The surface this nanobody covers on its target, a DUF6371 domain-containing protein from a Rikenellaceae bacterium, is a mainly hydrophobic patch of loops, helix and strand, bordered by charged side chains.

Target sequence: MEQTLGGDSTYRRWLCRTYGVKEARRIYIDYLIGGINDHVIFWQVDIKGRVRTGKIMAYDEATGKRRKDGASFDWVHAVMRREGILPEGWELTQCLYGEHLLPQRPTSRVAVVEAAKTAHVGAILMPWMVWVAVDSMSGLTAERLRPLKGRDVVLFPDEGKGYQMWSEKIASIAAEVGFSYRVSSFMEGREQGADIADLKKEAE

Starting nanobody: EVQLVESGGGVVQPGGSLRLSCVASRILNDENIMAWYRQTPGNQRDWLATIVTETIKDYADSVKGRFTVSRDNAKNTVYLQMNSLRPEDTALYYCRDLLDGYWGQGTLVTVSS

Predicted starting complex, target first:
Amino acid sequence: MEQTLGGDSTYRRWLCRTYGVKEARRIYIDYLIGGINDHVIFWQVDIKGRVRTGKIMAYDEATGKRRKDGASFDWVHAVMRREGILPEGWELTQCLYGEHLLPQRPTSRVAVVEAAKTAHVGAILMPWMVWVAVDSMSGLTAERLRPLKGRDVVLFPDEGKGYQMWSEKIASIAAEVGFSYRVSSFMEGREQGADIADLKKEAE
Amino acid sequence: EVQLVESGGGVVQPGGSLRLSCVASRILNDENIMAWYRQTPGNQRDWLATIVTETIKDYADSVKGRFTVSRDNAKNTVYLQMNSLRPEDTALYYCRDLLDGYWGQGTLVTVSS
């Protein structure tokens, strides 16, 4: 992990261009964002500071959109397994993206999103919340959200059907883990593909 | 529970301006994400604008450049400044708290000559 931290990537350059070097540096430091071979690494670091894996992504530098070609996505643990460098008996245990930030701000409201990029933009635009991402298609689970016990949680689901799906799932998860929650209507009535990044920071 | 009361609607000529207000029953701060919608008969409510802070906003393409959302937290109020109004802007206008989902009762804007 350490050797990748702050590494350049198309994502880093997009973030700097869009939000400025100061904000991008803060996000890179806070979220321990890596980079290698023009790919960004979103490291999953748990509440005790342990590295669980990392999501390797490629983004279009000009648009900030996720690239969809066959080399644009991987997992650090999958790479290590294919290269035969995982210890025998090693088992994957994933955590929330940004989970390591939770102990640093124990009284702050927690914002939950699907994607790491959305969490970064949220942390730039609404820094009074701690932003975490489930960072997988199946990540909204009691196991993944267990570190949120006792917190005040707001979910920002993607596009309109995401609102309904998360609203239906979150009630049982919150009851099991023990946190209060709201599901934000932020995306309701907006165009397909809207997200928090559509908010604009006006010039100072 | 939040109560939201819109006001400032009325009849205006095309090309005219109106400023709508939305007063909240509890303290508004930057943690409240507020929005404006509008609705014509028989249609769903259309999103128009969202405000987090005075520097963090977004607008629907149909109103961008003509409408400005603002807030005054000291008065628990959100505003929608509507300029260059068109007959197509005739609608019932609502504000909404996007964290809790509550709606106001609406204020009517009629744009006609």

Numbering is sequential along each chain and follows no antibody scheme. Below, residues numbered up to 101 are the binder's, and those from 109 upward are the target's. The patch includes Met126, Trp128, Phe156 and Phe186, with Arg109, Arg182, Glu188 and Arg190 around it.

All structures and binding changes here are computed predictions, not measurements. Each trial mutates the parent, the best design so far.

## Trial 1: CDR2 and CDR3

With V52L and L98I, the binder is predicted to bind the target far less tightly. In the parent, Val52 rests against target Met126, Trp128 and Leu199, while Leu98 lies along Ser185 and Phe186 and hydrogen-bonds through its backbone to Ser184 and Ser185. Both replacements stay hydrophobic, so shape may be the problem, but the variant has no reliable pose to confirm it. The parent stays.

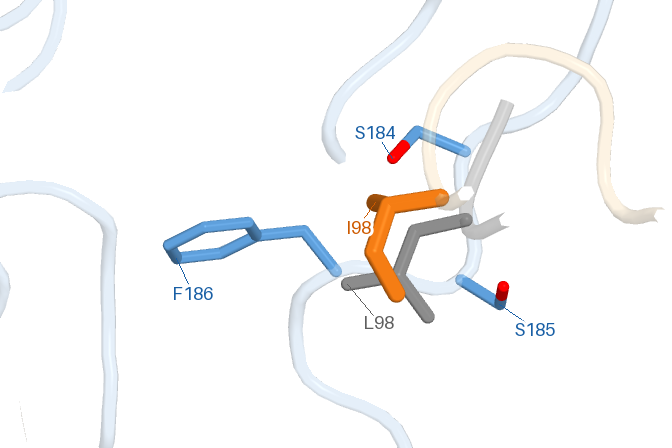
L98I beside target Ser184, Ser185 and Phe186, with the old side chain gray, the new one orange and target residues blue. Only one of the repeated predictions is pictured each time, with dashes for its possible hydrogen bonds; the discussion ignores those that don't recur across predictions.

## Trial 2: Position 101

In silico, G101S should leave affinity about the same. Gly101 in CDR3 only grazes target Ser185, and serine makes no lasting contact, which suggests a peripheral position. Glycine is retained.

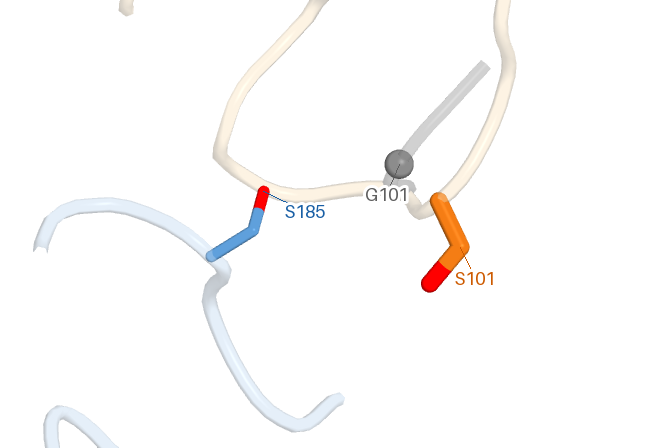
G101S near target Ser185.

## Trial 3: CDR1 and CDR3

If D30S, R96K, L98T and D100E are made, binding is expected to be poorer. Ser30 still touches target Trp128, and Glu100 keeps the salt bridge to Arg182. Lys96, though positive, trades arginine's salt bridge with Glu188 for a hydrogen bond to Ser185, and Thr98 loses the bond to Ser184. Either loss could contribute, and the set is dropped.

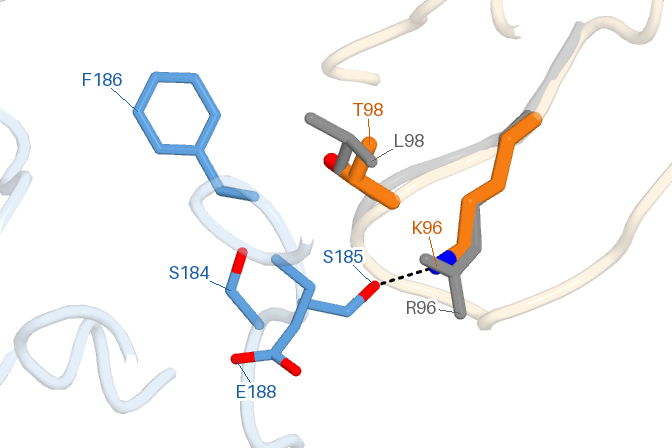
L98T and R96K with target Ser184, Ser185, Phe186 and Glu188.

## Trial 4: Position 52

If V52H is introduced, the predicted verdict is severe impairment. No dependable pose emerges, but a larger, polar ring probably fits badly where valine meets target Met126, Trp128 and Leu199. The bulkier leucine of trial 1 is consistent with a tight space. Valine stays.

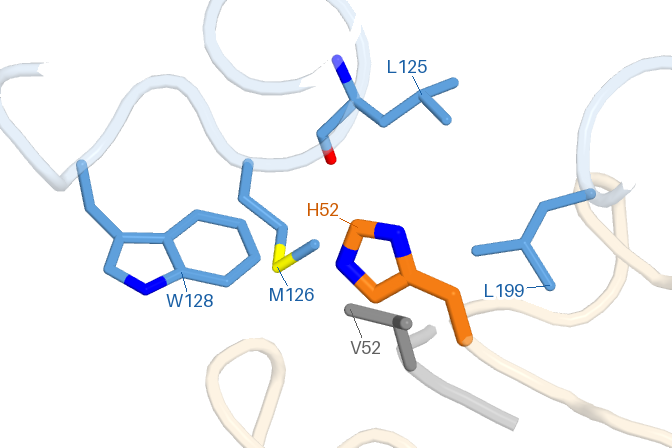
V52H among target Leu125, Met126, Trp128 and Leu199.

## Trial 5: All three CDRs

In the mutant carrying E31R, I33M, T55G and R96N, modelled binding is greatly diminished. Arg31 and Asn96 forfeit the salt bridges to target Arg109 and Glu188, and Gly55 loses a backbone hydrogen bond to Glu202. Binder Lys57 also releases Lys200. Met33 adds Met126 to isoleucine's contacts with Phe156 and Phe186, but the polar losses probably outweigh this. None is kept.

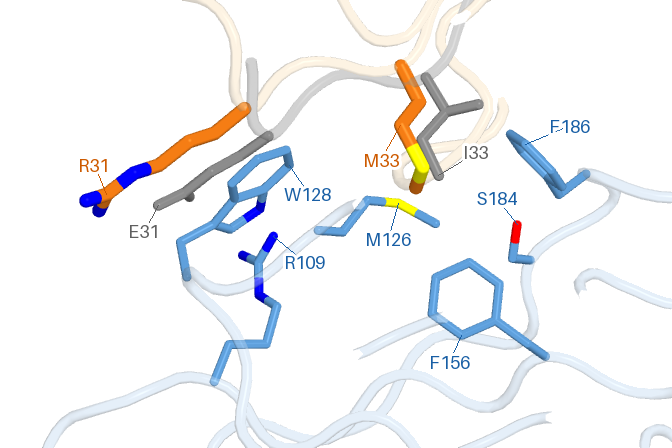
I33M and E31R with target Arg109, Met126, Trp128, Phe156 and Phe186.

## Trial 6: Positions 99 and 100

For this binder, L99W with D100R is predicted to hinder binding greatly. The parent's Leu99 touches target Phe156, and Asp100 pairs with Arg182. Tryptophan may be too large, and arginine may repel the former partner, but the variant's placement is too uncertain to tell. Both are discarded.

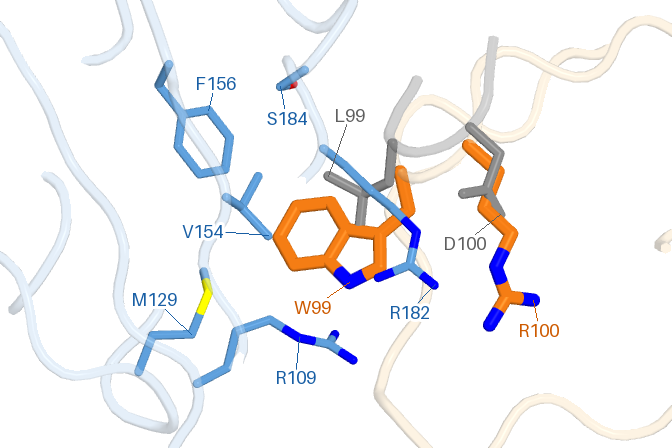
L99W and D100R near target Arg109, Val154, Phe156 and Arg182.

## Trial 7: Positions 31 and 50

With E31D and T50L, the binder appears in the model to bind much less tightly. Glu31 in CDR1 reaches target Arg109 and leans on Trp128, while Thr50 in CDR2 just brushes Phe186, Arg190 and Leu199. Aspartate may fall short, or leucine may crowd the interface; no credible pose settles the question. The parent is unchanged.

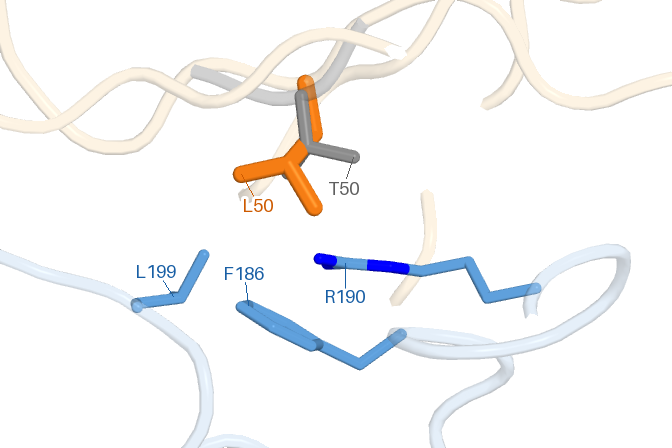
T50L facing target Phe186, Arg190 and Leu199.

## Trial 8: Position 96

In silico, R96E should lower affinity sharply. The salt bridge to target Glu188 gives way to a hydrogen bond with Ser185. Other contacts shift too: framework Tyr37 moves from the backbone of Glu188 to that of Ser185, and Asp100 replaces Glu31 as the partner of Arg109. An acid near Glu188 plausibly pushes the binder out of position. Arginine remains.

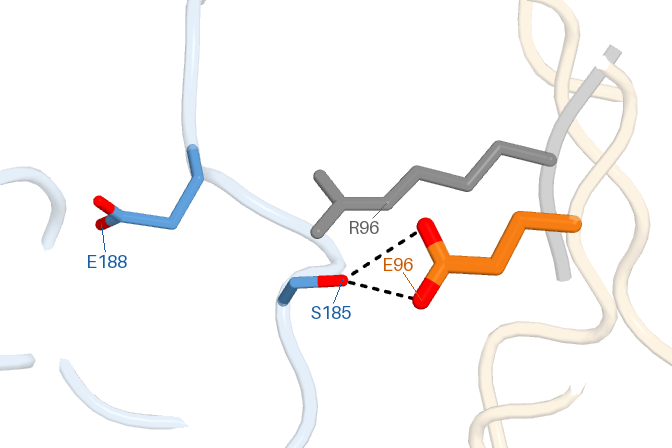
R96E with target Ser185 and Glu188.

## Trial 9: Positions 31, 57, 58 and 98

If E31Q, K57Q, D58A and L98T are made, predicted binding is much poorer. The first three remove the charges that pair with target Arg109, Glu202 and Arg190, respectively, and the last puts a polar group beside Phe186. The variant cannot be placed with confidence, and no single cause can be assigned. It is set aside.

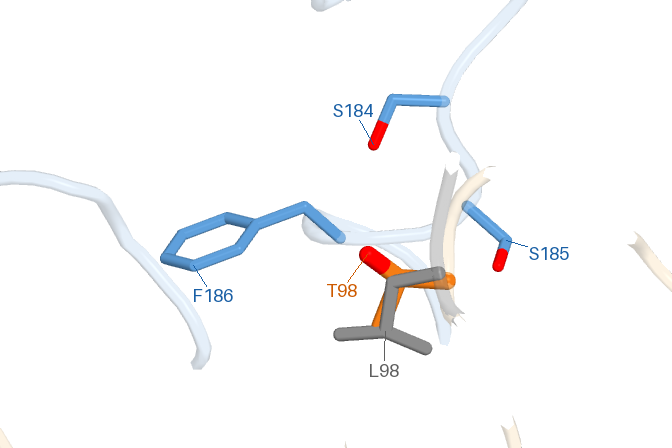
L98T against target Ser184, Ser185 and Phe186.

## Trial 10: Position 58

If D58M is introduced, the computed verdict is impairment. Asp58 in CDR2 forms a salt bridge with target Arg190 but also lies near the like-charged Asp198. Methionine touches both, and Leu199, without any charge pairing, and the bridge from Glu31 to Arg109 also disappears. The attraction to Arg190 seems worth more than relief from the repulsion, so aspartate stays.

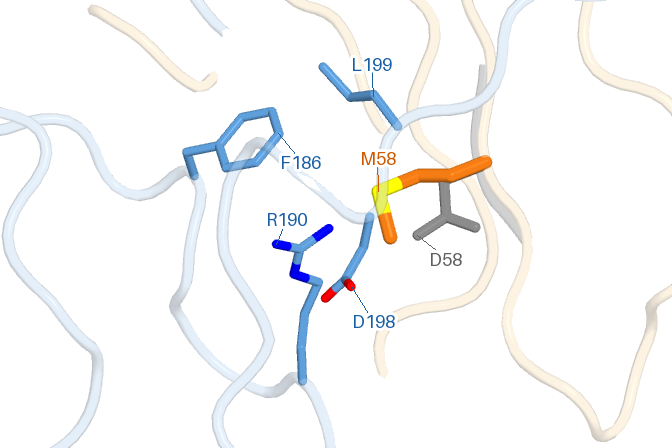
D58M among target Arg190, Asp198 and Leu199.

## Trial 11: Positions 52 and 99

In the V52P, L99Q mutant, predicted binding is strongly diminished. Proline constrains the CDR2 backbone beside target Trp128, and glutamine brings a polar amide to Phe156. Either could spoil hydrophobic packing, although there is no trustworthy pose to examine. Neither is carried forward.

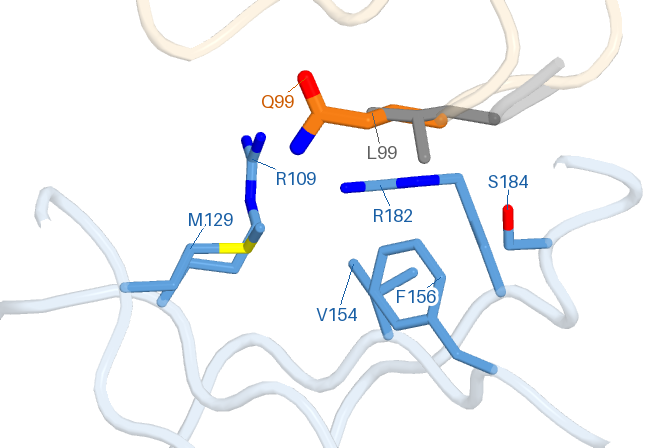
L99Q near target Val154, Phe156 and Arg182.

## Trial 12: Position 58 and CDR3

For this binder, combining D58S, L98F, D100T and G101E is expected to hinder binding severely. The acids that pair with target Arg190 and Arg182 are removed, a bulky ring is introduced beside Phe186, and a charge replaces glycine. With the pose unresolved, these effects cannot be separated. The parent stands.

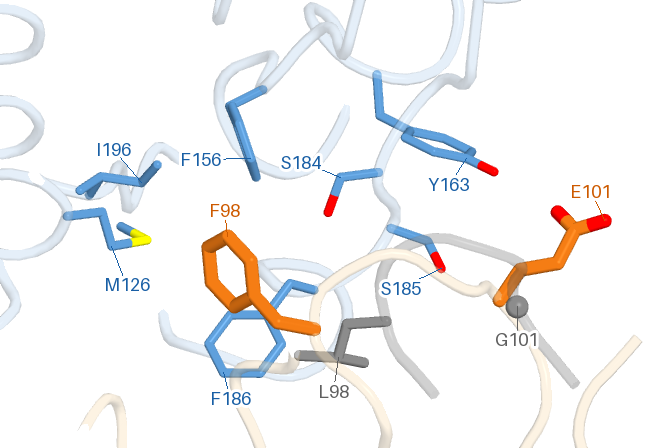
L98F and G101E near target Phe156, Ser184, Ser185 and Phe186.

## Trial 13: Positions 53, 58, 96 and 100

With T53L, D58Y, R96N and D100Q, the binder is modelled as binding far less tightly. Leucine enlarges a residue that touches target Trp128, while the other mutations neutralize the partners of Arg190, Glu188 and Arg182. Lost charge pairing is a reasonable explanation, though no firm pose supports it. All are dropped.

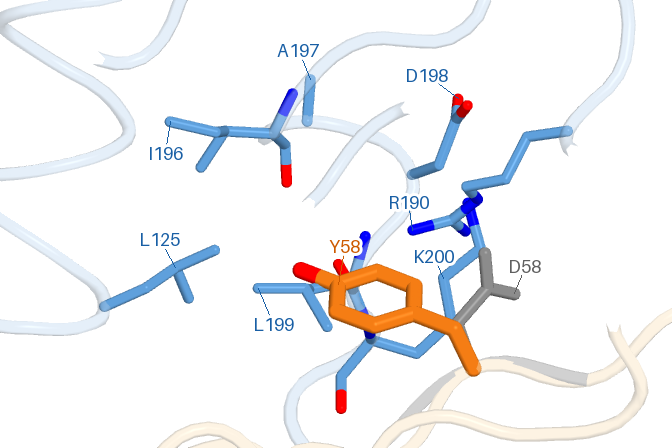
D58Y, laid onto the parent's pose, near target Arg190, Asp198 and Leu199.

## Trial 14: Position 99

In silico, L99I should raise affinity. Leucine touches target Phe156, whereas isoleucine reaches Val154 as well. The two side chains have the same size, so branching nearer the backbone probably suits this hydrophobic site better. The variant becomes the parent.

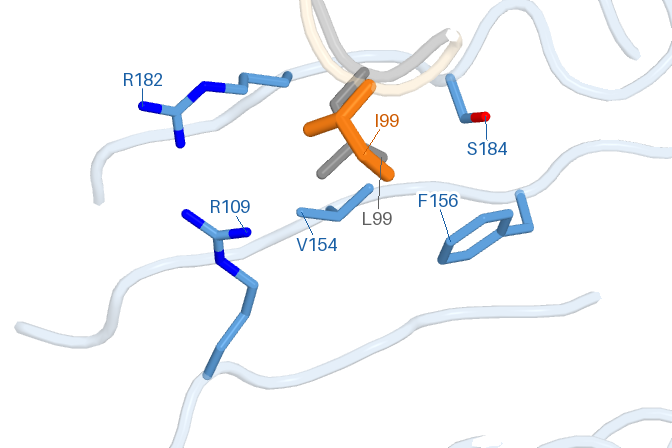
L99I against target Val154 and Phe156.

## Trial 15: Positions 55 and 56

If T55R and I56V are made, binding is predicted to be better. Arg55 keeps the backbone hydrogen bond to target Glu202, and its long, positive side chain adds a salt bridge to Glu204. The smaller Val56 still meets Leu125 and Leu199 but leaves Lys201. The new charge pair may explain the gain, though neither mutation is tested alone. Both are carried forward.

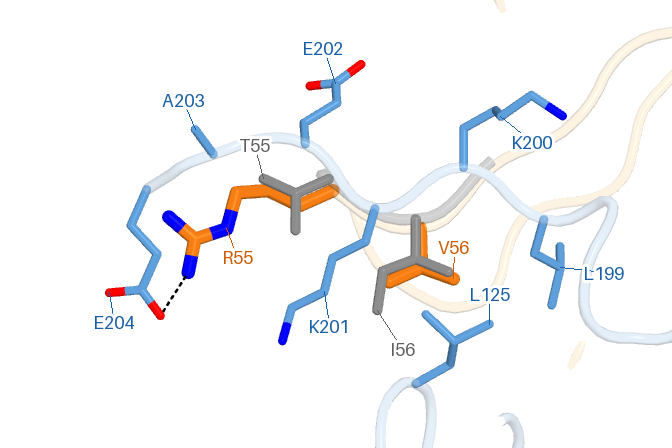
T55R and I56V with target Leu125, Leu199, Lys201, Glu202 and Glu204.

## Trial 16: Positions 33, 34, 53 and 98

If I33L, M34F, T53S and L98V are introduced, the predicted verdict is improvement. Leu33 preserves packing against target Met126, Phe156 and Phe186, and Val98 preserves the hydrogen bonds to Ser184 and Ser185. Position 34 makes no steady contact before or after, and Ser53 withdraws from Trp128. CDR2 shifts, with Val52 exchanging Leu199 for Phe186, Val56 leaving Leu199 and Lys57 releasing Lys200. These contacts do not clearly explain the gain. All four enter the parent.

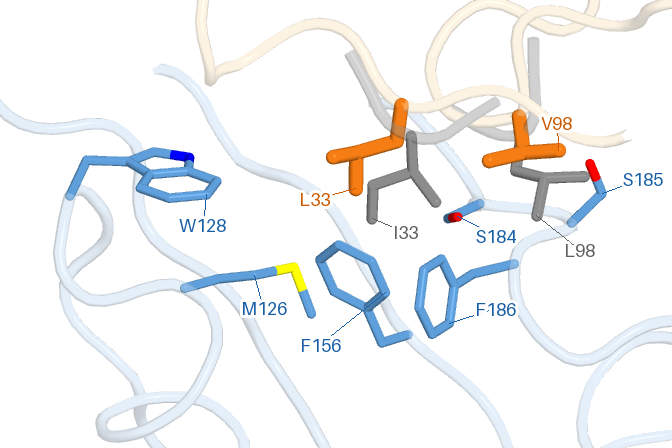
L98V and I33L with target Met126, Phe156, Ser184, Ser185 and Phe186.

## Trial 17: Positions 30, 50, 96 and 99

In the mutant with D30N, T50A, R96S and I99V, computed binding is greatly diminished. Asn30 scarcely reaches target Trp128. In this parent, Thr50 hydrogen-bonds to Arg190 and Arg96 to Ser185; alanine and serine lose those bonds. Val99 keeps Val154 and Phe156 and gains contacts with Arg109 and Arg182, but Glu31 and Tyr37 lose their links to Arg109 and Glu188. The combined polar losses may be responsible, and the parent is kept.

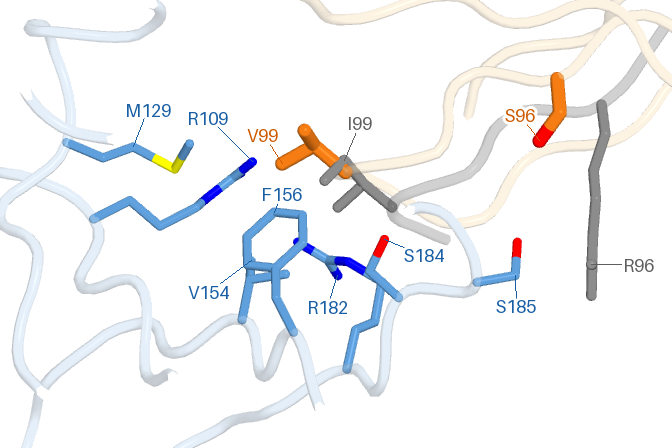
I99V and R96S near target Arg109, Val154, Phe156, Arg182 and Ser185.

## What the target wants

The best design comes from trial 16 and carries I33L, M34F, T53S, T55R, I56V, L98V and L99I. It has a confidently modelled interface and is predicted to bind far better than the starting nanobody.

Final sequence: EVQLVESGGGVVQPGGSLRLSCVASRILNDENLFAWYRQTPGNQRDWLATIVSERVKDYADSVKGRFTVSRDNAKNTVYLQMNSLRPEDTALYYCRDVIDGYWGQGTLVTVSS

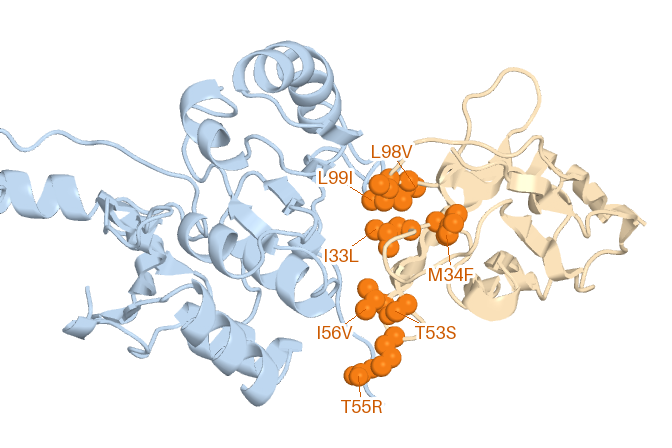
The final complex, with the target pale blue, the binder pale orange and side chains that differ from the start as orange spheres.

The predictions favor modest aliphatic side chains on the hydrophobic patch: Leu33 and Val52 around target Met126 and Phe186, Val56 on Leu125, Val98 on Phe186, and Ile99 on Val154 and Phe156. The backbone at position 98 bonds to Ser184 and Ser185, Thr50 bonds to Arg190, and framework Tyr37 and Trp47 hold the stretch from Glu188 to Arg190.

Around the patch, they favor complementary charges: binder Glu31 for Arg109, Asp58 for Arg190, Asp100 for Arg182, and Arg55 for Glu204. Arginine is also preferred at 96, although in the final model it bonds to Ser185 and no longer pairs with Glu188.

The clearest things to avoid, each predicted to weaken binding on its own, are histidine at 52, glutamate at 96 and methionine in place of the acid at 58. Aromatic or polar side chains at 98 and 99, and removing several charges at once, also look unfavorable, though that evidence comes only from combined mutations.